Reshaping a minibinder against an OST-HTH/LOTUS domain

Our starting design was a helical minibinder of 83 residues, set against an OST-HTH/LOTUS domain-containing protein from Acetobacterium.

Target: MIRNITSEKNGSSQKDIQLKKELIQSFQLIVSENADPSGWANLGLVGSQIAQKHPTFKSKNYGYAKLRSLLEALNLFDIEVRKTANSKNPEALIRNKPQLKVKNAGL

Starting design: QQQQDDDDDDDFFEDFIDASRSLINRTYKLTGSSDIYDKLLKKKKEAIKEIKKNKKKRKELMYKFLEQFKKIYKKYKKKKKSQ

Co-folded model of the target and the binder:
Amino acid sequence: MIRNITSEKNGSSQKDIQLKKELIQSFQLIVSENADPSGWANLGLVGSQIAQKHPTFKSKNYGYAKLRSLLEALNLFDIEVRKTANSKNPEALIRNKPQLKVKNAGL
Amino acid sequence: QQQQDDDDDDDFFEDFIDASRSLINRTYKLTGSSDIYDKLLKKKKEAIKEIKKNKKKRKELMYKFLEQFKKIYKKYKKKKKSQ
């Protein structure tokens, strides 16, 4: 089965990232495995896990200076930056997007 | 003169700082123990020194220390469930 996440829309059709399906699924699993009950995981921890499990993967090889930018471009994750009560350092959080896509499919 | 061209390492270092802080805070929330919290903070400070000293192995050290913090967090998470 040859399945891509690229959409066949017009315009800049190269905006989709050409990652292997297995790698994308690994990113999603890593987020889930490191998430709290609300589904949110620390982005730094997710990034470290991705780098550890996929040592040859670098976001720069896909034209992104930072992993966060690549993950945003995939459109499979929500990313938020929150201030923590104990620290002035913001915390970046990531979760898998909810699967609510089918509720409005042309009805 | 040393090429400080370690921008990839700087990104991973920021990830290490954020992730270790998150794991230590979550462990403190589980245990309520300032003794464990202080031990983990000391471990983090020592980890940072070692990471900065070993430029060639920074990523490997960051992964190893993060795994240690994850194991500690999971250990206390497991103990709390069984008690």
């Amino acid at each position: 089965m040859i399945r891509n996440i690229t959409s066949e829309k017009n315009g800049s059709s190269q905006k989709d990232i050409q990652l292997k399906k297995e790698l994308i699924q690994s990113f999603q699993l890593i987020v889930s495995e490191n998430a709290d009950p609300s589904g949110w995981a620390n982005l730094g921890l997710v990034g470290s896990q991705i780098a550890q499990k996929h040592p040859t993967f670098k976001s720069k090889n896909y034209g992104y200076a930072k992993l966060r930018s690549l993950l945003e471009a995939l459109n499979l994750f929500d990313i938020e930056v929150r201030k923590t009560a104990n620290s002035k350092n913001p915390e970046a959080l990531i979760r898998n997007k909810p699967q609510l896509k089918v509720k409005n499919a042309g009805l | 003169q040393q090429q400080q061209d370690d921008d990839d390492d700087d990104d991973f270092f920021e990830d290490f700082i954020d992730a270790s802080r998150s794991l230590i805070n979550r462990t403190y929330k589980l245990t309520g123990s300032s003794d464990i919290y202080d031990k983990l903070l000391k471990k983090k400070k020592e980890a940072i020194k070692e990471i900065k000293k070993n430029k060639k192995k920074r990523k490997e050290l960051m992964y190893k220390f993060l795994e240690q913090f994850k194991k500690i967090y999971k250990k206390y998470k497991k103990k709390k469930k069984s008690q």

The binder's second helix lay across the target, with D15 against target G44, and A19 and L23 against L45. Along that helix, D11 formed a salt bridge with target K66, R21 rested on N89, and S22 hydrogen-bonded to E91. From the fourth helix, Y63 covered target S48, A51 and Q52, while K70 hydrogen-bonded to N34 and Q49. In the first, D7 and D8 paired with target lysines.

Every structure and binding effect here, however plausible, was computed rather than measured.

1. With D15E, the binder was predicted to hold more loosely than the starting design, which remained the current lead. Binder D15 had sat against target G44, but the glutamate variant could not be placed reliably. Glycine lets a neighbor come very close, so the longer side chain may have lacked room.

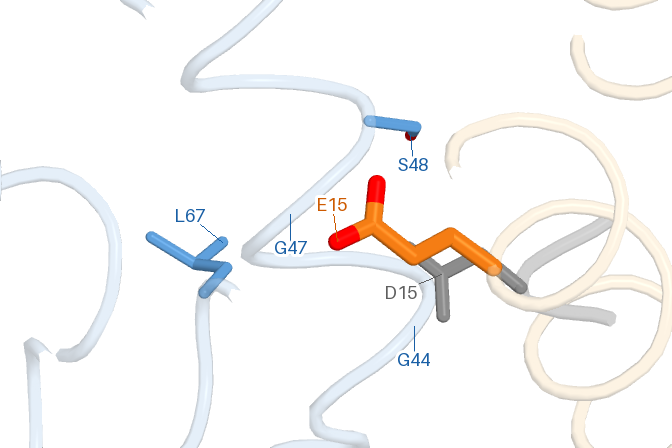
D15E near target G44, G47, S48 and L67, with the old side chain gray, the new one orange and target residues blue. Only one of the repeated predictions is pictured each time, with dashes for its possible hydrogen bonds; only those that persist from model to model count as bonds in the text.

2. The D11E/S22H variant's predicted affinity rose far above the current lead's, and both changes were carried forward. Binder E11 traded the salt bridge with target K66 for packing against it and a hydrogen bond to the L67 backbone. H22 kept serine's contacts with target N42 and E91. Glutamate's reach or histidine's broader surface could have helped, but neither was tested alone.

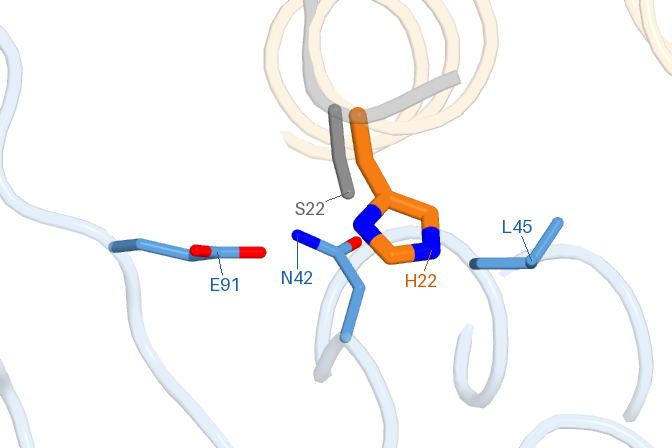
S22H beside target N42, L45 and E91.

3. D7N/F12W seemed unfavorable to modelled binding. Binder position 7, now only grazing target K60, did so with either residue, and tryptophan lay on target A51 as phenylalanine had. The contacts left the loss unexplained, though added bulk or lost charge could have mattered.

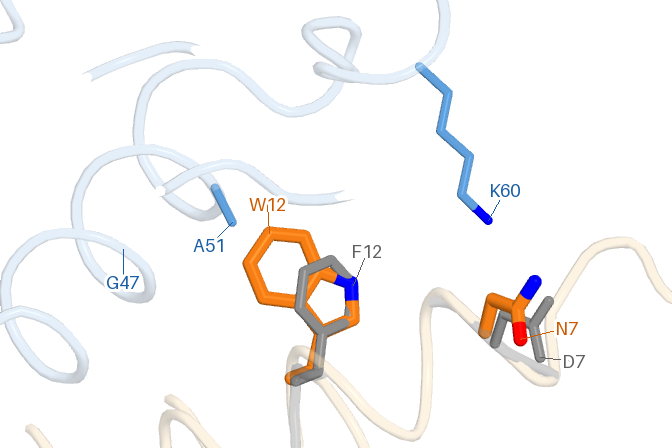
F12W and D7N with target G47, A51 and K60.

4. D5Y/A19T gave a binder predicted to be far looser than the current lead. Binder D5 had no lasting target contact, whereas A19 sat against target L45. No dependable pose emerged. Branched threonine may have crowded a spot suited to a methyl group, although the tyrosine could also have contributed.

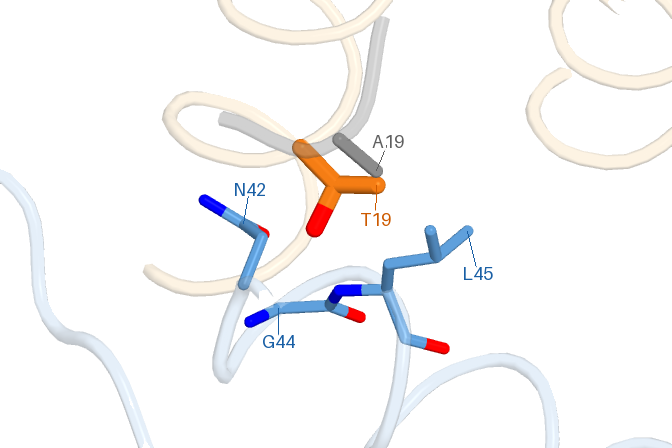
A19T beside target N42, G44 and L45.

5. With R21Q, computed affinity sank far below the current lead's. Binder R21 had both packed against and hydrogen-bonded to N89 in a target loop. Glutamine lost that hold and merely brushed N86 and S87, and a new contact between binder A19 and target G44 did not compensate. This lone change suggested that arginine's reach and hydrogen-bonding tip mattered.

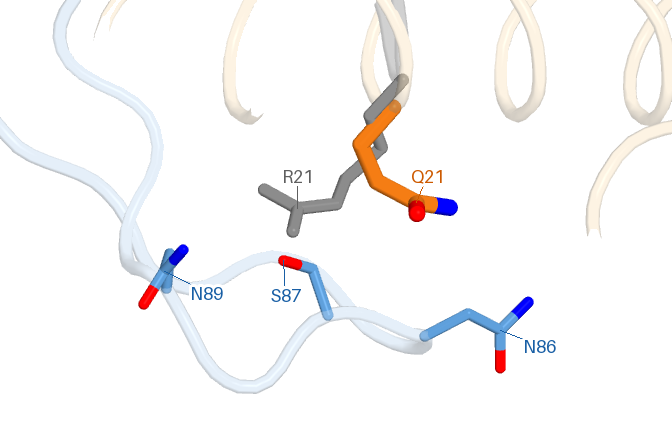
R21Q with target N86, S87 and N89.

6. D5L/A19Y appeared strongly unfavorable to predicted binding. Again the binder's D5, with no steady partner, changed alongside the alanine touching target L45, and again the pose was uncertain. Both results fitted a tight space at position 19, though neither isolated it.

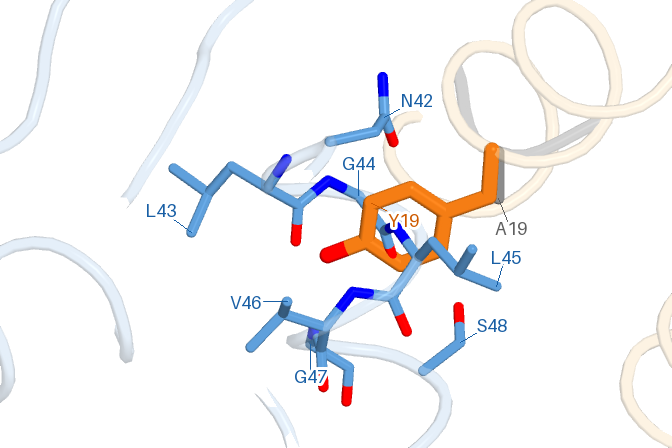
A19Y laid onto the earlier design's pose, with target residues N42 through S48.

7. For D15S/E67N, we got a binder expected to be much looser than the current lead. Binder S15 still lay against target G44, and N67 skimmed target Q49 and Q52 as glutamate had. Both changes removed a negative charge, but the contacts offered no clear explanation.

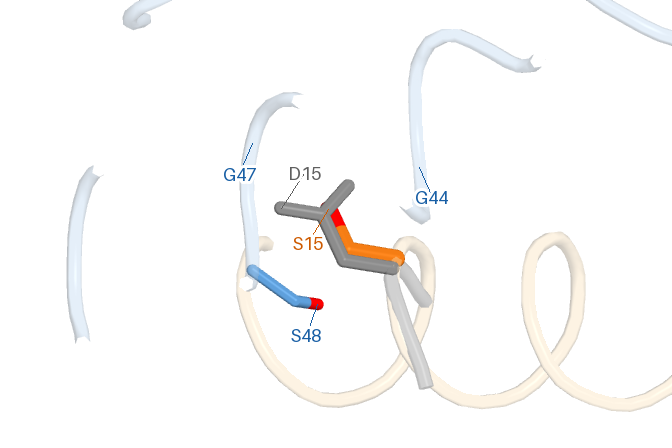
D15S beside target G44, G47 and S48.

8. The D5Q/R21M variant's modelled affinity fell well below the current lead's. Binder position 5 still had no steady partner, and M21 lost arginine's hold on target N89. Methionine is long but lacks hydrogen-bond donors in its side chain, so length alone was probably insufficient.

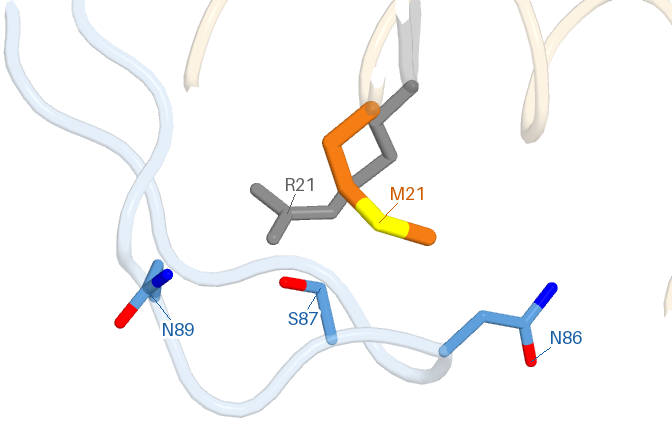
R21M with target N86, S87 and N89.

9. Placed in the current lead, E11M/R21M looked very unfavorable to computed binding. It replaced the binder side chains that hydrogen-bonded to target N89 and the L67 backbone, and the variant found no trustworthy pose. Losing both polar anchors was a plausible cause, though their shares could not be separated.

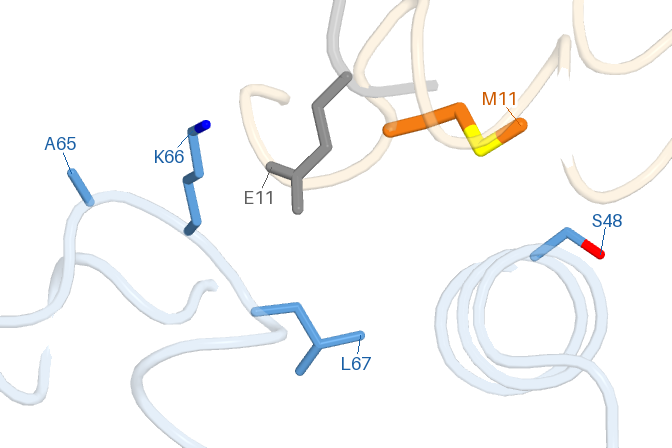
E11M near target S48, A65, K66 and L67.

10. E11V/Y63L left the binder far looser than the current lead, by prediction. Binder V11 gave up target K66 and L67 for S48, while L63 lay on S48 and A51 instead of A51 and Q52. The pose shifted: binder D10 picked up target S59 and L67, and F12 left A51. Valine cannot make glutamate's hydrogen bond and leucine lacks a flat ring, so either might have unseated the binder.

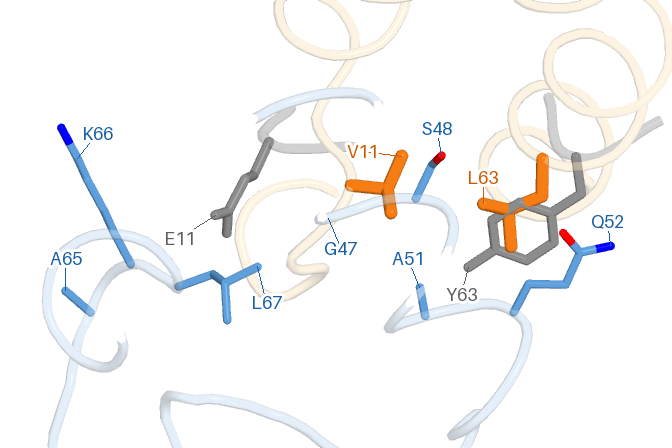
Y63L and E11V with target S48, A51, Q52, K66 and L67.

11. The predicted affinity of L66F/E67D dropped below the current lead's. Binder F66 pressed on target S48, which leucine had hardly reached, while the shorter D67 lost a faint touch on Q49 and Q52. A large ring may have been a poor match for that small polar serine, but the paired changes left the cause open.

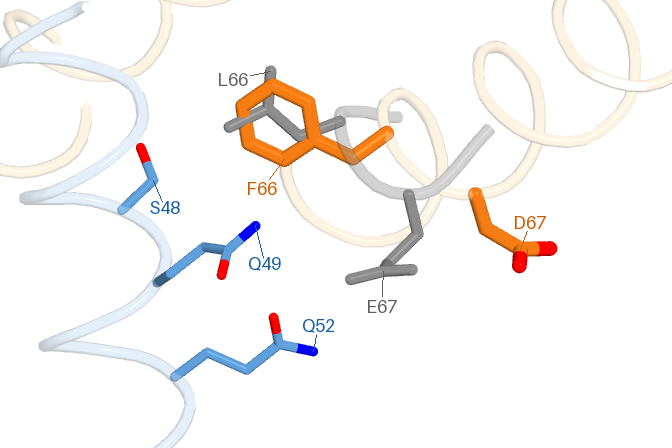
L66F and E67D beside target S48, Q49 and Q52.

12. D15S/F16I seemed highly unfavorable to modelled binding. Binder S15 kept the contact with target G44, and I16, like phenylalanine, only grazed S48, so the contacts did not explain the loss. Serine at 15 had now appeared in two large declines, although never alone.

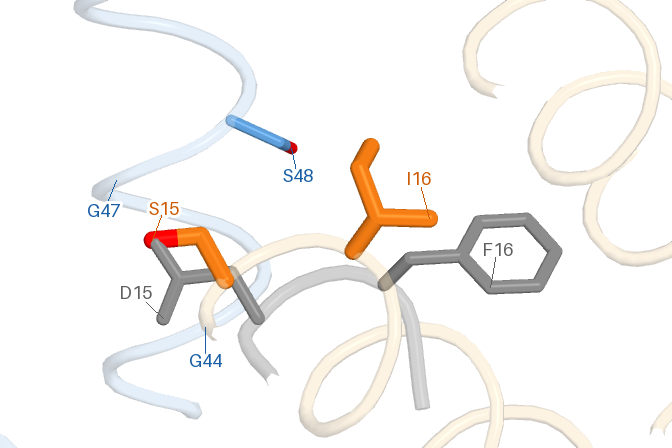
D15S and F16I with target G44, G47 and S48.

13. With D7L/K70F, the binder was computed to be far looser than the current lead. Binder D7 had only brushed target K60, while K70 had hydrogen-bonded to Q49. The variant's placement was unreliable. A rigid ring may have fitted badly where a flexible chain had been, though D7L could not be excluded.

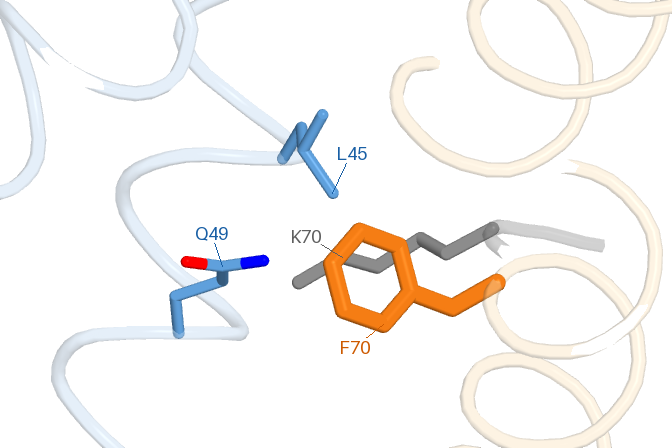
K70F beside target L45 and Q49.

14. The D38K/Y63F variant's expected affinity climbed above the current lead's, and we kept both changes. Binder position 38, in the third helix, had no steady target contact before or after. F63 covered target A51 and Q52 as tyrosine had, suggesting that the hydroxyl was dispensable. The gain could have come from the less polar ring or the distant charge reversal.

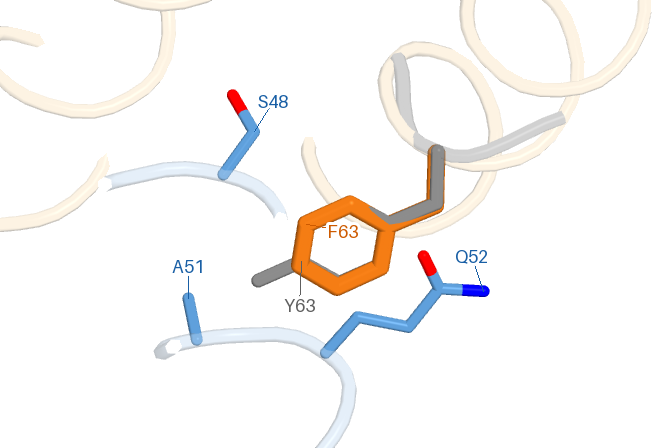
Y63F against target S48, A51 and Q52.

15. F12L appeared favorable to predicted binding and joined the current lead. Binder F12 had rested on target A51, whereas leucine only skimmed S48 and A51. Meanwhile, binder L66 gained packing against target L45. Less bulk at 12 perhaps let the binder settle, a reading consistent with the earlier tryptophan result.

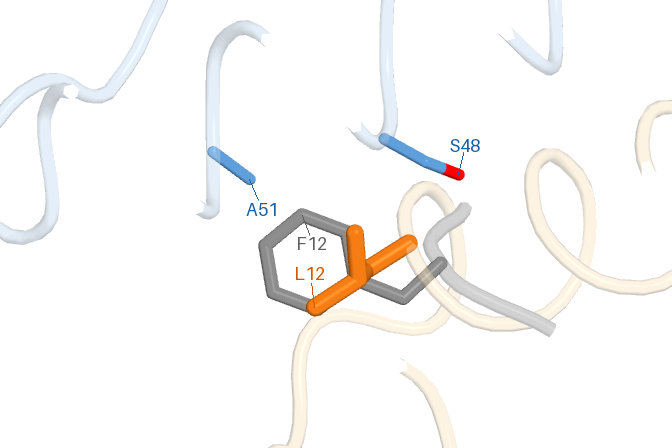
F12L beside target S48 and A51.

16. D15N/K70M gave a binder predicted to be on par with the current lead, which stayed in place. Binder D15 had by now lain against target G44 and G47, and asparagine retained only G44. M70 touched target N34, L45 and Q49 as lightly as lysine had. Neither charge seemed essential here, unless the effects cancelled.

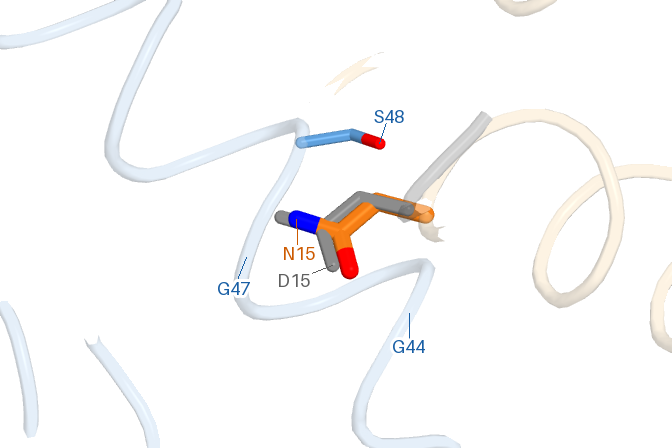
D15N with target G44, G47 and S48.

17. The D15N/T27I variant's computed affinity stayed about level with the current lead's, and neither change was kept. Binder N15 again held target G44 without G47, and position 27 had no steady partner either way. Given the glutamate and serine results, aspartate's size and shape may have mattered more than its charge.

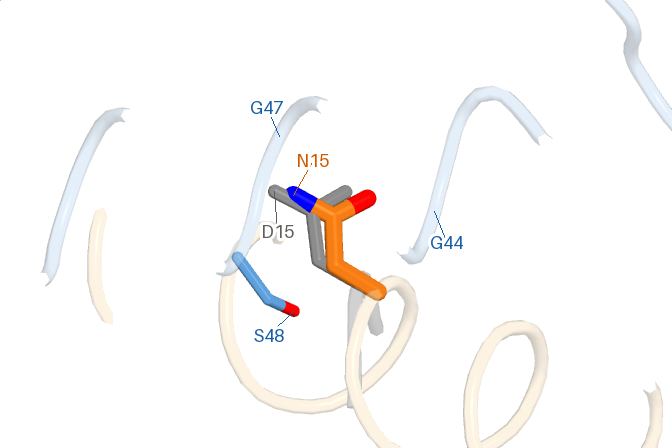
D15N near target G44, G47 and S48.

The best design overall was candidate 15, carrying D11E/F12L/S22H/D38K/Y63F. It had a confidently modelled interface and was predicted to bind far better than the start.

Final design: QQQQDDDDDDELFEDFIDASRHLINRTYKLTGSSDIYKKLLKKKKEAIKEIKKNKKKRKELMFKFLEQFKKIYKKYKKKKKSQ

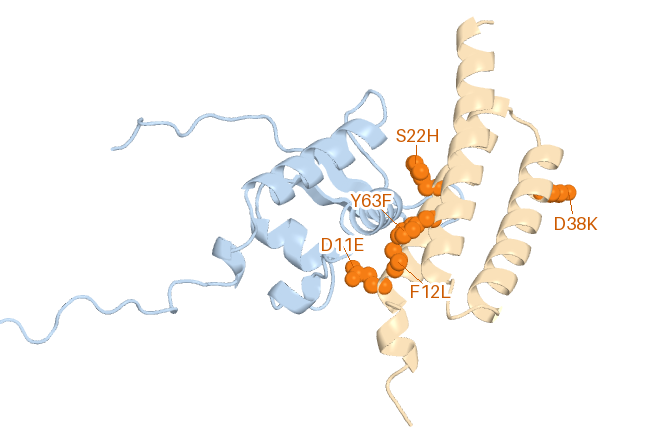
The final complex, with the target pale blue, the binder pale orange and side chains differing from the start as orange spheres.

So what did this target want? The predictions favored a close fit against its helix around G44 and L45: aspartate or asparagine at binder position 15, alanine at 19, and leucines at 23 and 66. They favored phenylalanine at 63 over target A51 and Q52, with leucine rather than an aromatic at 12. Around that center, they favored hydrogen-bonding side chains with reach: binder E11 to the target's L67 backbone, H22 to E91, and R21 to N89.

They argued most clearly against replacing binder R21 or lengthening D15. More tentatively, since these changes came in pairs, they disfavored serine at 15, enlarging A19, hydrophobic residues at 11, leucine at 63, and phenylalanine at 66 or 70.